Side-chain chemistry of a nanobody against an Alloprevotella MmcQ/YjbR protein

A surface that mixes aromatic and charged side chains poses a chemical problem: a binder must cover the nonpolar parts without stranding polar groups away from water. The site on this target, an MmcQ/YjbR family DNA-binding protein from Alloprevotella, is such a surface, formed mostly of loops and strands.

Target sequence: MDIEEFRDYCLSLPGTTEKMPFTEVHRAEVRGILVFCVADRWYCLVDVDEFNHFTIKYPPEEALQLRKTYEEVRPGWHMNKRHWITVSLEGTLDDDFIRQLLRRAHATLVATLPKRERVKYEQSAE

Starting nanobody: QWQLVESGGGLVQAGGSLRLSCTASGFTGNIAFAGWYRQTAGNEREWVAFIFGGGRTYYADSVKGRFTISRDNAKNTVYLQMNSLKPEDTAVYYCATFNDDEDSRESWGQGTPVTVSS

Predicted starting complex, target first:
Amino acid sequence: MDIEEFRDYCLSLPGTTEKMPFTEVHRAEVRGILVFCVADRWYCLVDVDEFNHFTIKYPPEEALQLRKTYEEVRPGWHMNKRHWITVSLEGTLDDDFIRQLLRRAHATLVATLPKRERVKYEQSAE
Amino acid sequence: QWQLVESGGGLVQAGGSLRLSCTASGFTGNIAFAGWYRQTAGNEREWVAFIFGGGRTYYADSVKGRFTISRDNAKNTVYLQMNSLKPEDTAVYYCATFNDDEDSRESWGQGTPVTVSS
Repeated sequence: MDIEEFRDYCLSLPGTTEKMPFTEVHRAEVRGILVFCVADRWYCLVDVDEFNHFTIKYPPEEALQLRKTYEEVRPGWHMNKRHWITVSLEGTLDDDFIRQLLRRAHATLVATLPKRERVKYEQSAE
Repeated sequence: QWQLVESGGGLVQAGGSLRLSCTASGFTGNIAFAGWYRQTAGNEREWVAFIFGGGRTYYADSVKGRFTISRDNAKNTVYLQMNSLKPEDTAVYYCATFNDDEDSRESWGQGTPVTVSS
């Protein structure tokens, strides 16, 4: 999966927007970090200049289990290690598994929204 | 509810120095990302500096070599050391942080004014 496929998949998830940290999407003052959000809340970060890993918000118990099971999954780089994981794209994880992780990260973030807002952003079950 | 409070602004002569502070109170997460921005009347907010959770820093070209962003995690505080100040650095300075706990939102301080006289 290349950066454009990754980006397109995130943007296909309900309510996902992209931006640079602390700036409008159209400004390039800080380059290299792209963030995917729902309702202005971050759930995924990537380095577009070195696209070899990504960092996602994840349920703490599932994050711990993934880190025990997969070498490619490590505690969140520069993030709260209980709620974030960093996933290597240079290992053996296939694209369908990466898409599953991204769907779960999106769902995890949506669950933090007020109940009446969640319906706008809920995914179809897969 | 948590808050960002900036301090350390004021009046200083050109060539002088100021140290701005931004303290996050009332939250339970870490400061994962933080930045400083500045704004003059009638203009859009201009990016000044970033610091990531691991300590990697970035600067706008206009301040590179003169300003240093840093963080003290024990105090939940982000700093901007401003040296060799110029009149064009006059602005209201704002801090921004990202709380990587449950809220996952960007937050902004109220701003601290800095005036650099010639």

Residues are numbered sequentially along each chain, not by an antibody scheme. All structures and effects on binding are computed rather than measured. Each round mutates the best design so far and is judged against it.

Round 1. E106M replaces a CDR3 glutamate that forms a salt bridge with target K19 and both packs against and hydrogen-bonds to target F22 and W42. The variant is predicted to leave this binder better able to bind the target, and it is carried forward. The pose shifts, M106 rests on W42, and binder A96 and F98 lose contact with target F22 and W84, respectively. Burying a charge beside aromatic rings may cost more than its polar bonds repay.

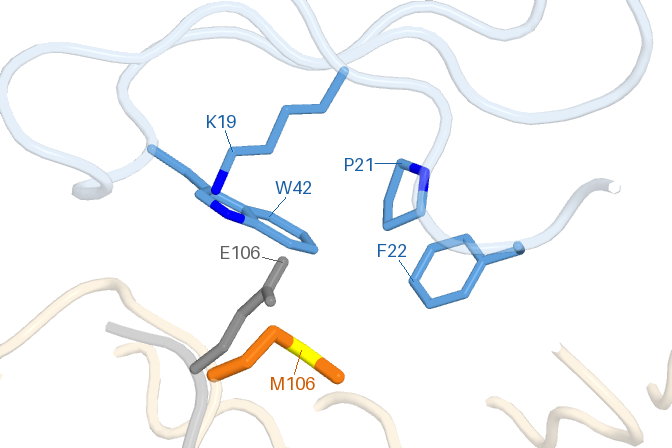
E106M near target K19, F22 and W42, with the old side chain gray, the new one orange and target residues blue. In every panel, a dashed line is a polar contact in that particular model; the text goes by what most predictions agree on, which may be fewer bonds.

Round 2. F98Y+R105H alters a CDR3 ring lying against target W42 and M79 and an arginine beside the like-charged target R41. In this variant, the binder's predicted hold on the target is far weaker. No reliable pose emerges. The added hydroxyl may be unwelcome in a nonpolar contact, but the two mutations cannot be separated.

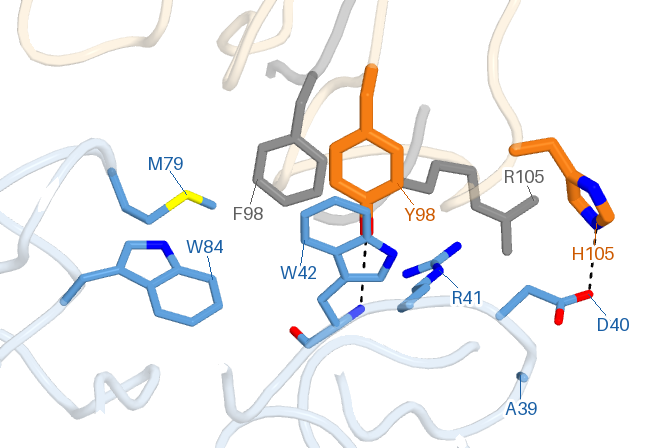
F98Y+R105H with target R41, W42, M79 and W84.

Round 3. F33L changes a CDR1 residue that touches target F22, W42 and M79. Its computed effect is to weaken binding. Leucine reaches only F22, suggesting that a smaller hydrophobic side chain cannot span this patch.

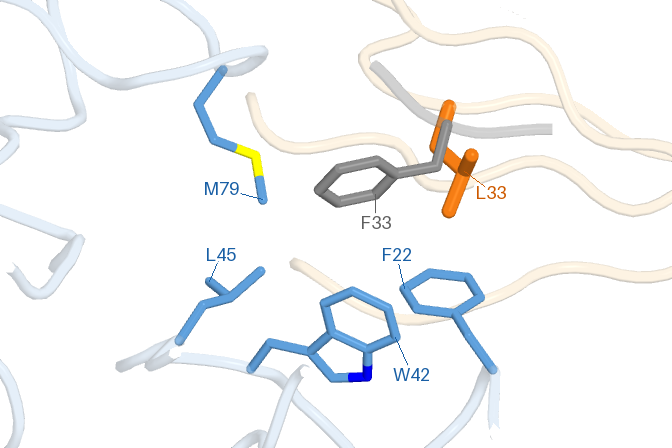
F33L with target F22, W42, L45 and M79.

Round 4. D100H+R105E replaces two CDR3 residues: an aspartate that lies against target M79, N80 and W84, hydrogen-bonding to the last two, and the arginine beside target R41. The variant is expected to leave the binder far less able to bind. It cannot be placed with confidence. Any attraction between E105 and R41 may be outweighed by disrupting the aspartate's contacts, though neither change is tested alone.

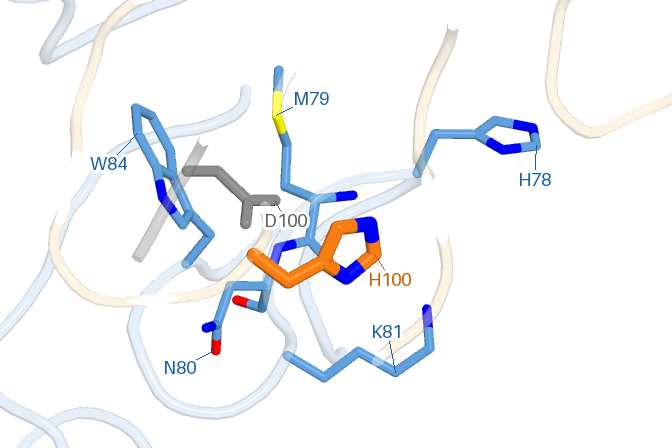
D100H with target M79, N80 and W84.

Round 5. D101T+R105K changes a CDR3 aspartate now hydrogen-bonded to target N80, along with the arginine against target R41. The binder's modelled hold is stronger, and both mutations are kept. T101 packs against target N80 and H83, and K105 stays on R41, while binder D103 loses its salt bridge and backbone hydrogen bond to R41. Threonine may suit this loop by offering packing without charge, but lysine could also contribute.

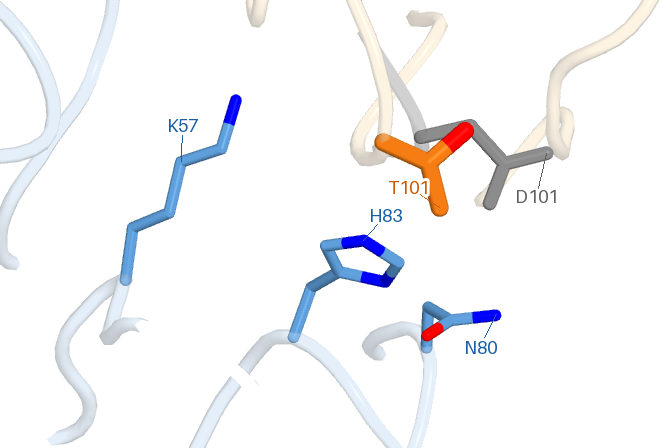
D101T with target K57, N80 and H83.

Round 6. F98H exchanges the CDR3 ring that covers target W42 and M79. What it does to predicted binding is weaken it greatly. No dependable pose is found. Histidine is smaller and more polar, and together with round 2 this suggests that the position needs a nonpolar ring.

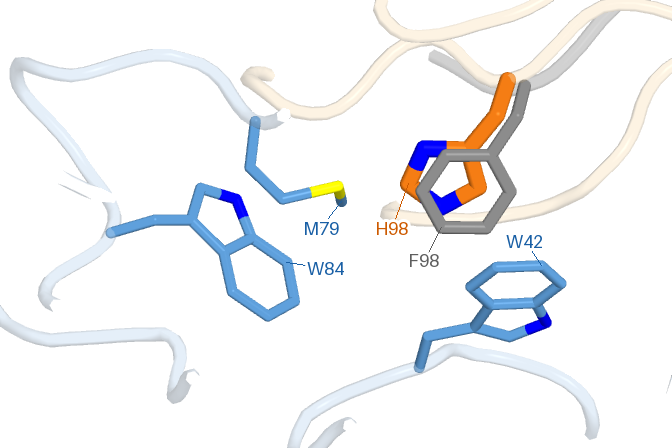
F98H with target W42, M79 and W84.

Round 7. F52M+Y58S alters CDR2, where F52 touches target F22, and Y58 lies along target V25, R27, E29 and V30, hydrogen-bonding to E29. The variant is predicted to leave the binder less able to bind. The pose shifts and contacts rearrange elsewhere, with M52 only grazing target I33 and S58 finding no steady partner. Losing the packing of two rings is a plausible cause.

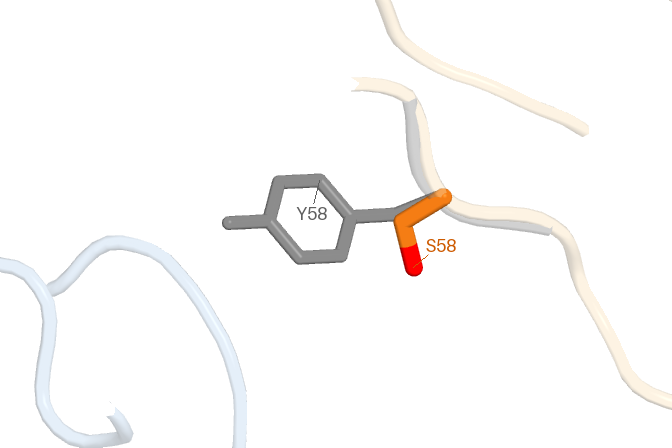
Y58S, with the earlier binder laid onto the new pose and no target residue close enough to draw.

Round 8. D103Y replaces a CDR3 aspartate that now only brushes target R41. The binder's computed hold is weaker. Tyrosine makes no better contact, and the effect may be indirect. A backbone hydrogen bond to target K57 passes from binder E102 to T101, while binder Y58 loses packing on target E29 and binder F52 gains it on target V30.

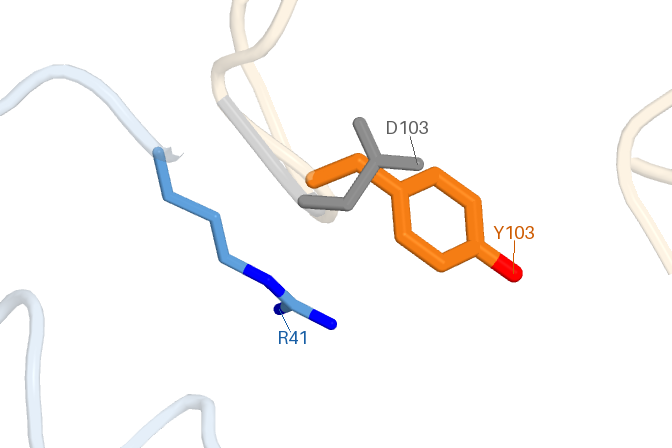
D103Y with target R41.

Round 9. D100E+E102V lengthens the CDR3 aspartate against target M79, N80 and W84 and replaces the glutamate whose backbone bonds to target K57. The predicted effect is to weaken binding. E100 preserves the aspartate's contacts and adds a backbone bond to K57, whereas V102 lacks that bond and scarcely reaches target R41 and T112. The loop may sit less favorably, although the contacts do not settle which mutation is responsible.

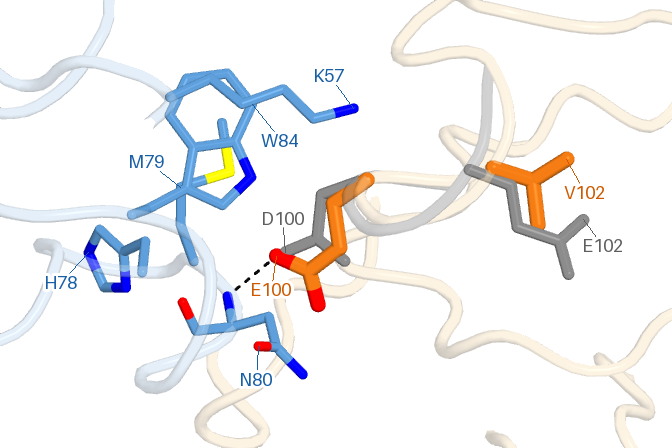
D100E+E102V with target K57, M79, N80 and W84.

Round 10. Y58R+D103A changes the CDR2 tyrosine along target V25, R27, E29 and V30 and the aspartate at the fringe of target R41. The variant is expected to leave the binder much less able to bind. Without a trustworthy pose, the cause is uncertain. Arginine might pair with E29, but it would also bring positive charge near R27 and two valines.

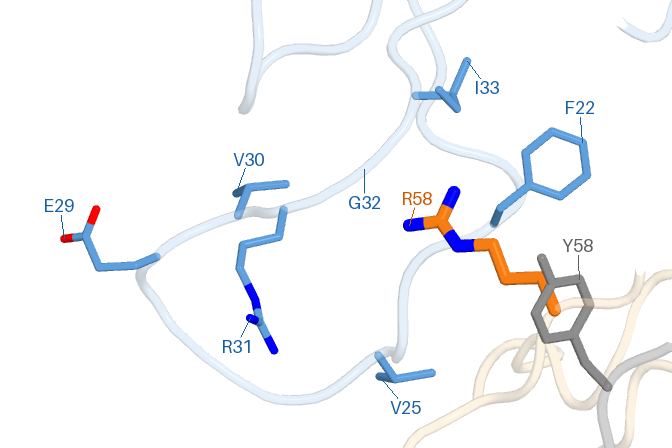
Y58R with target V25, E29, V30 and R31.

Round 11. R56I+Y58P replaces a CDR2 arginine in marginal contact with target E29 and the same loop-covering tyrosine. The binder's predicted hold is stronger, and this becomes the best design so far. I56 packs against target E29 and P58 against target V25 and R27, while binder F52 gains target V30. Compact nonpolar residues may fit this loop more closely. Neither mutation can take sole credit, but tyrosine appears dispensable in this pairing.

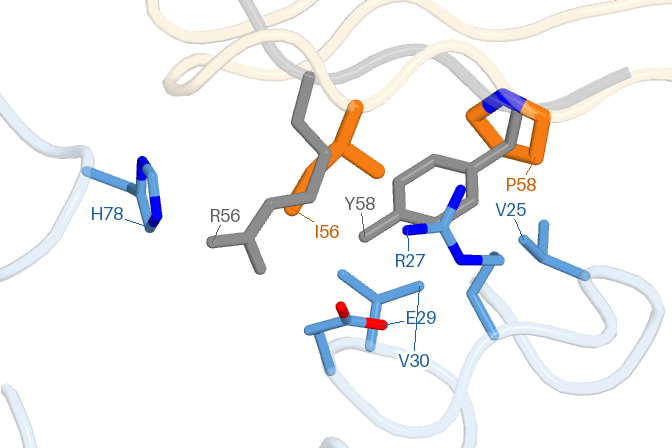
R56I+Y58P with target V25, R27, E29 and V30.

Round 12. F50L+F52M removes two CDR2 rings that share target F22, the first also touching target V25 and the second target V30. What the pair does to computed binding is leave it about as it is, and it is not adopted. L50 retains both partners, M52 trades F22 for target H78, and the backbone of binder W47 gains a hydrogen bond to target E24. Other hydrophobic side chains seem able to serve here.

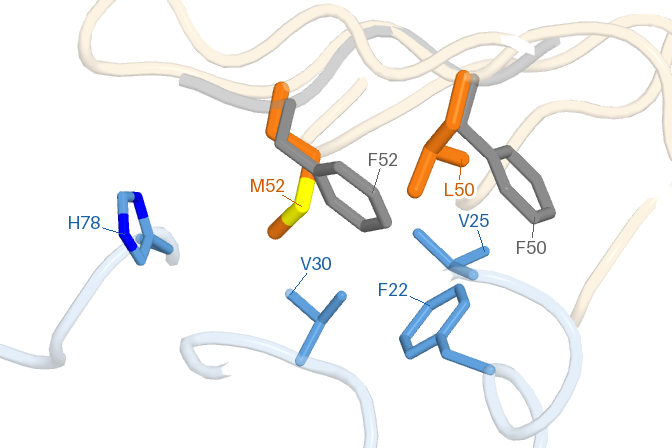
F50L+F52M with target F22, V25, V30 and H78.

Round 13. S104G removes a CDR3 side chain that hydrogen-bonds to target K57, at a position whose backbone pairs with that of target W42. The variant is predicted to leave the binder far less able to bind. The backbone pairing survives, but K57 loses its bonds to both the serine and binder E102. The hydroxyl probably anchors this stretch, which glycine may also make more flexible.

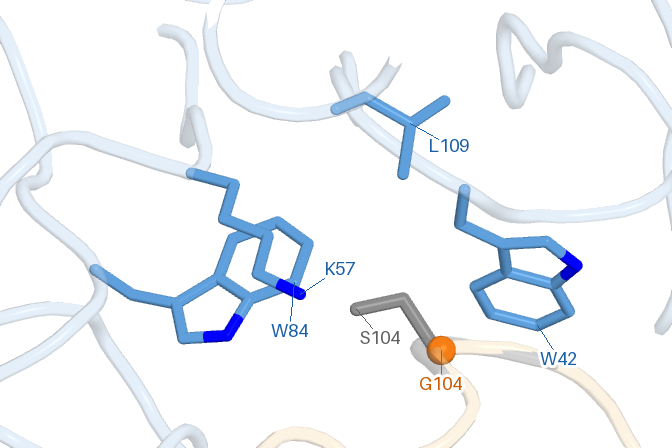
S104G with target W42, K57, W84 and L109.

Round 14. S104K puts lysine in place of the same serine, the partner of target W42 and K57. The binder's modelled hold is far weaker. No convincing pose results. A long cationic side chain would probably crowd the site and repel K57, so both substitutions point to a need for a small hydrogen-bond acceptor.

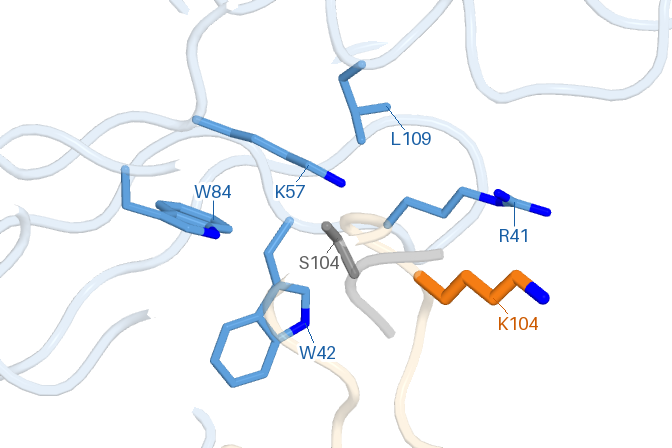
S104K laid onto the earlier design's pose, with target R41, W42, K57 and W84.

Round 15. F33W+D103W enlarges the CDR1 ring, now on target F22 and W42, and the CDR3 residue that skims target R41. The computed effect is to weaken binding sharply. Yet W33 adds target H78 and M79, including a hydrogen bond to the H78 backbone, and W103 packs against R41. Elsewhere, binder M106 regains target W42, but binder F50, I56 and E102 lose their contacts with target V25, E29 and K57, respectively. The added bulk may win local contacts at the expense of the wider fit.

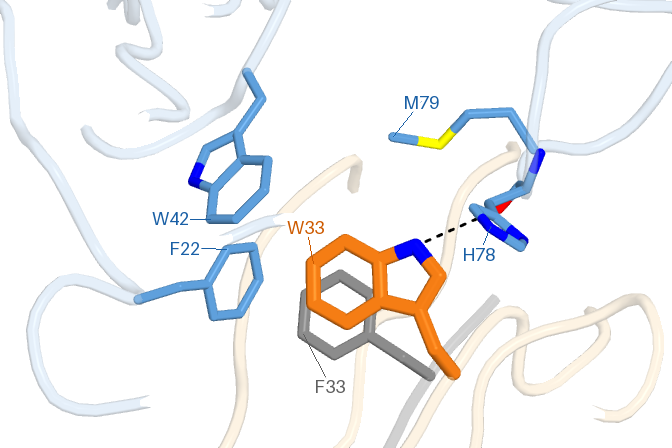
F33W with target F22, W42, H78 and M79.

Round 16. T101N+D103G changes the CDR3 threonine against target N80 and H83 and the aspartate loosely adjoining target R41. The variant is expected to leave the binder far less able to bind. N101 hydrogen-bonds to N80 but lacks the threonine's packing, and G103 remains peripheral. Binder F33 and M106 gain packing, while binder E102 loses its bond to target K57. Poorer packing at 101 and a looser loop could both contribute.

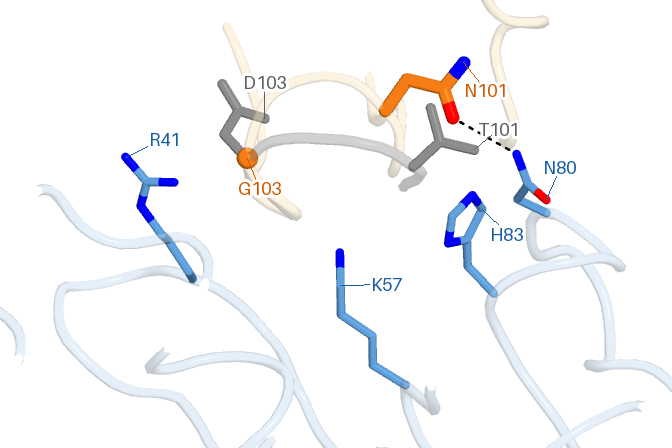
T101N+D103G with target R41, K57, N80 and H83.

The best design overall is that of round 11, carrying R56I+Y58P+D101T+R105K+E106M. It is predicted to bind far better than the starting nanobody, with moderate confidence in the modelled interface.

Final sequence: QWQLVESGGGLVQAGGSLRLSCTASGFTGNIAFAGWYRQTAGNEREWVAFIFGGGITPYADSVKGRFTISRDNAKNTVYLQMNSLKPEDTAVYYCATFNDTEDSKMSWGQGTPVTVSS

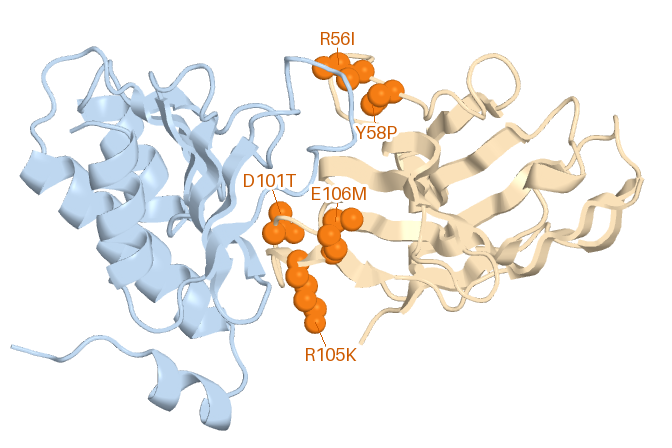
The final complex, with the target pale blue, the binder pale orange and side chains that differ from the start as orange spheres.

The predictions favor a nonpolar center held in place by specific hydrogen bonds. Phenylalanines at binder positions 33 and 98 cover target F22, W42 and M79, and methionine is preferred to glutamate at nearby 106, although its own contact does not persist. In CDR2, hydrophobic residues at 50 and 52, not necessarily aromatic, join the I56 and P58 pair and framework W47 against the target loop from F22 to V30. In CDR3, the favored arrangement has D100 and T101 around target N80, lysine at 105 against target R41, and a small S104 bonded to target W42 and K57.

The predictions disfavor a smaller side chain at binder position 33, a polar ring at 98, and glycine or lysine at 104. Every variant that changes binder D103 fares worse despite its slight contact, as does every one seen to lose the bond between the binder's E102 backbone and target K57. Added bulk is best avoided where it disturbs these existing contacts, even when it makes new ones.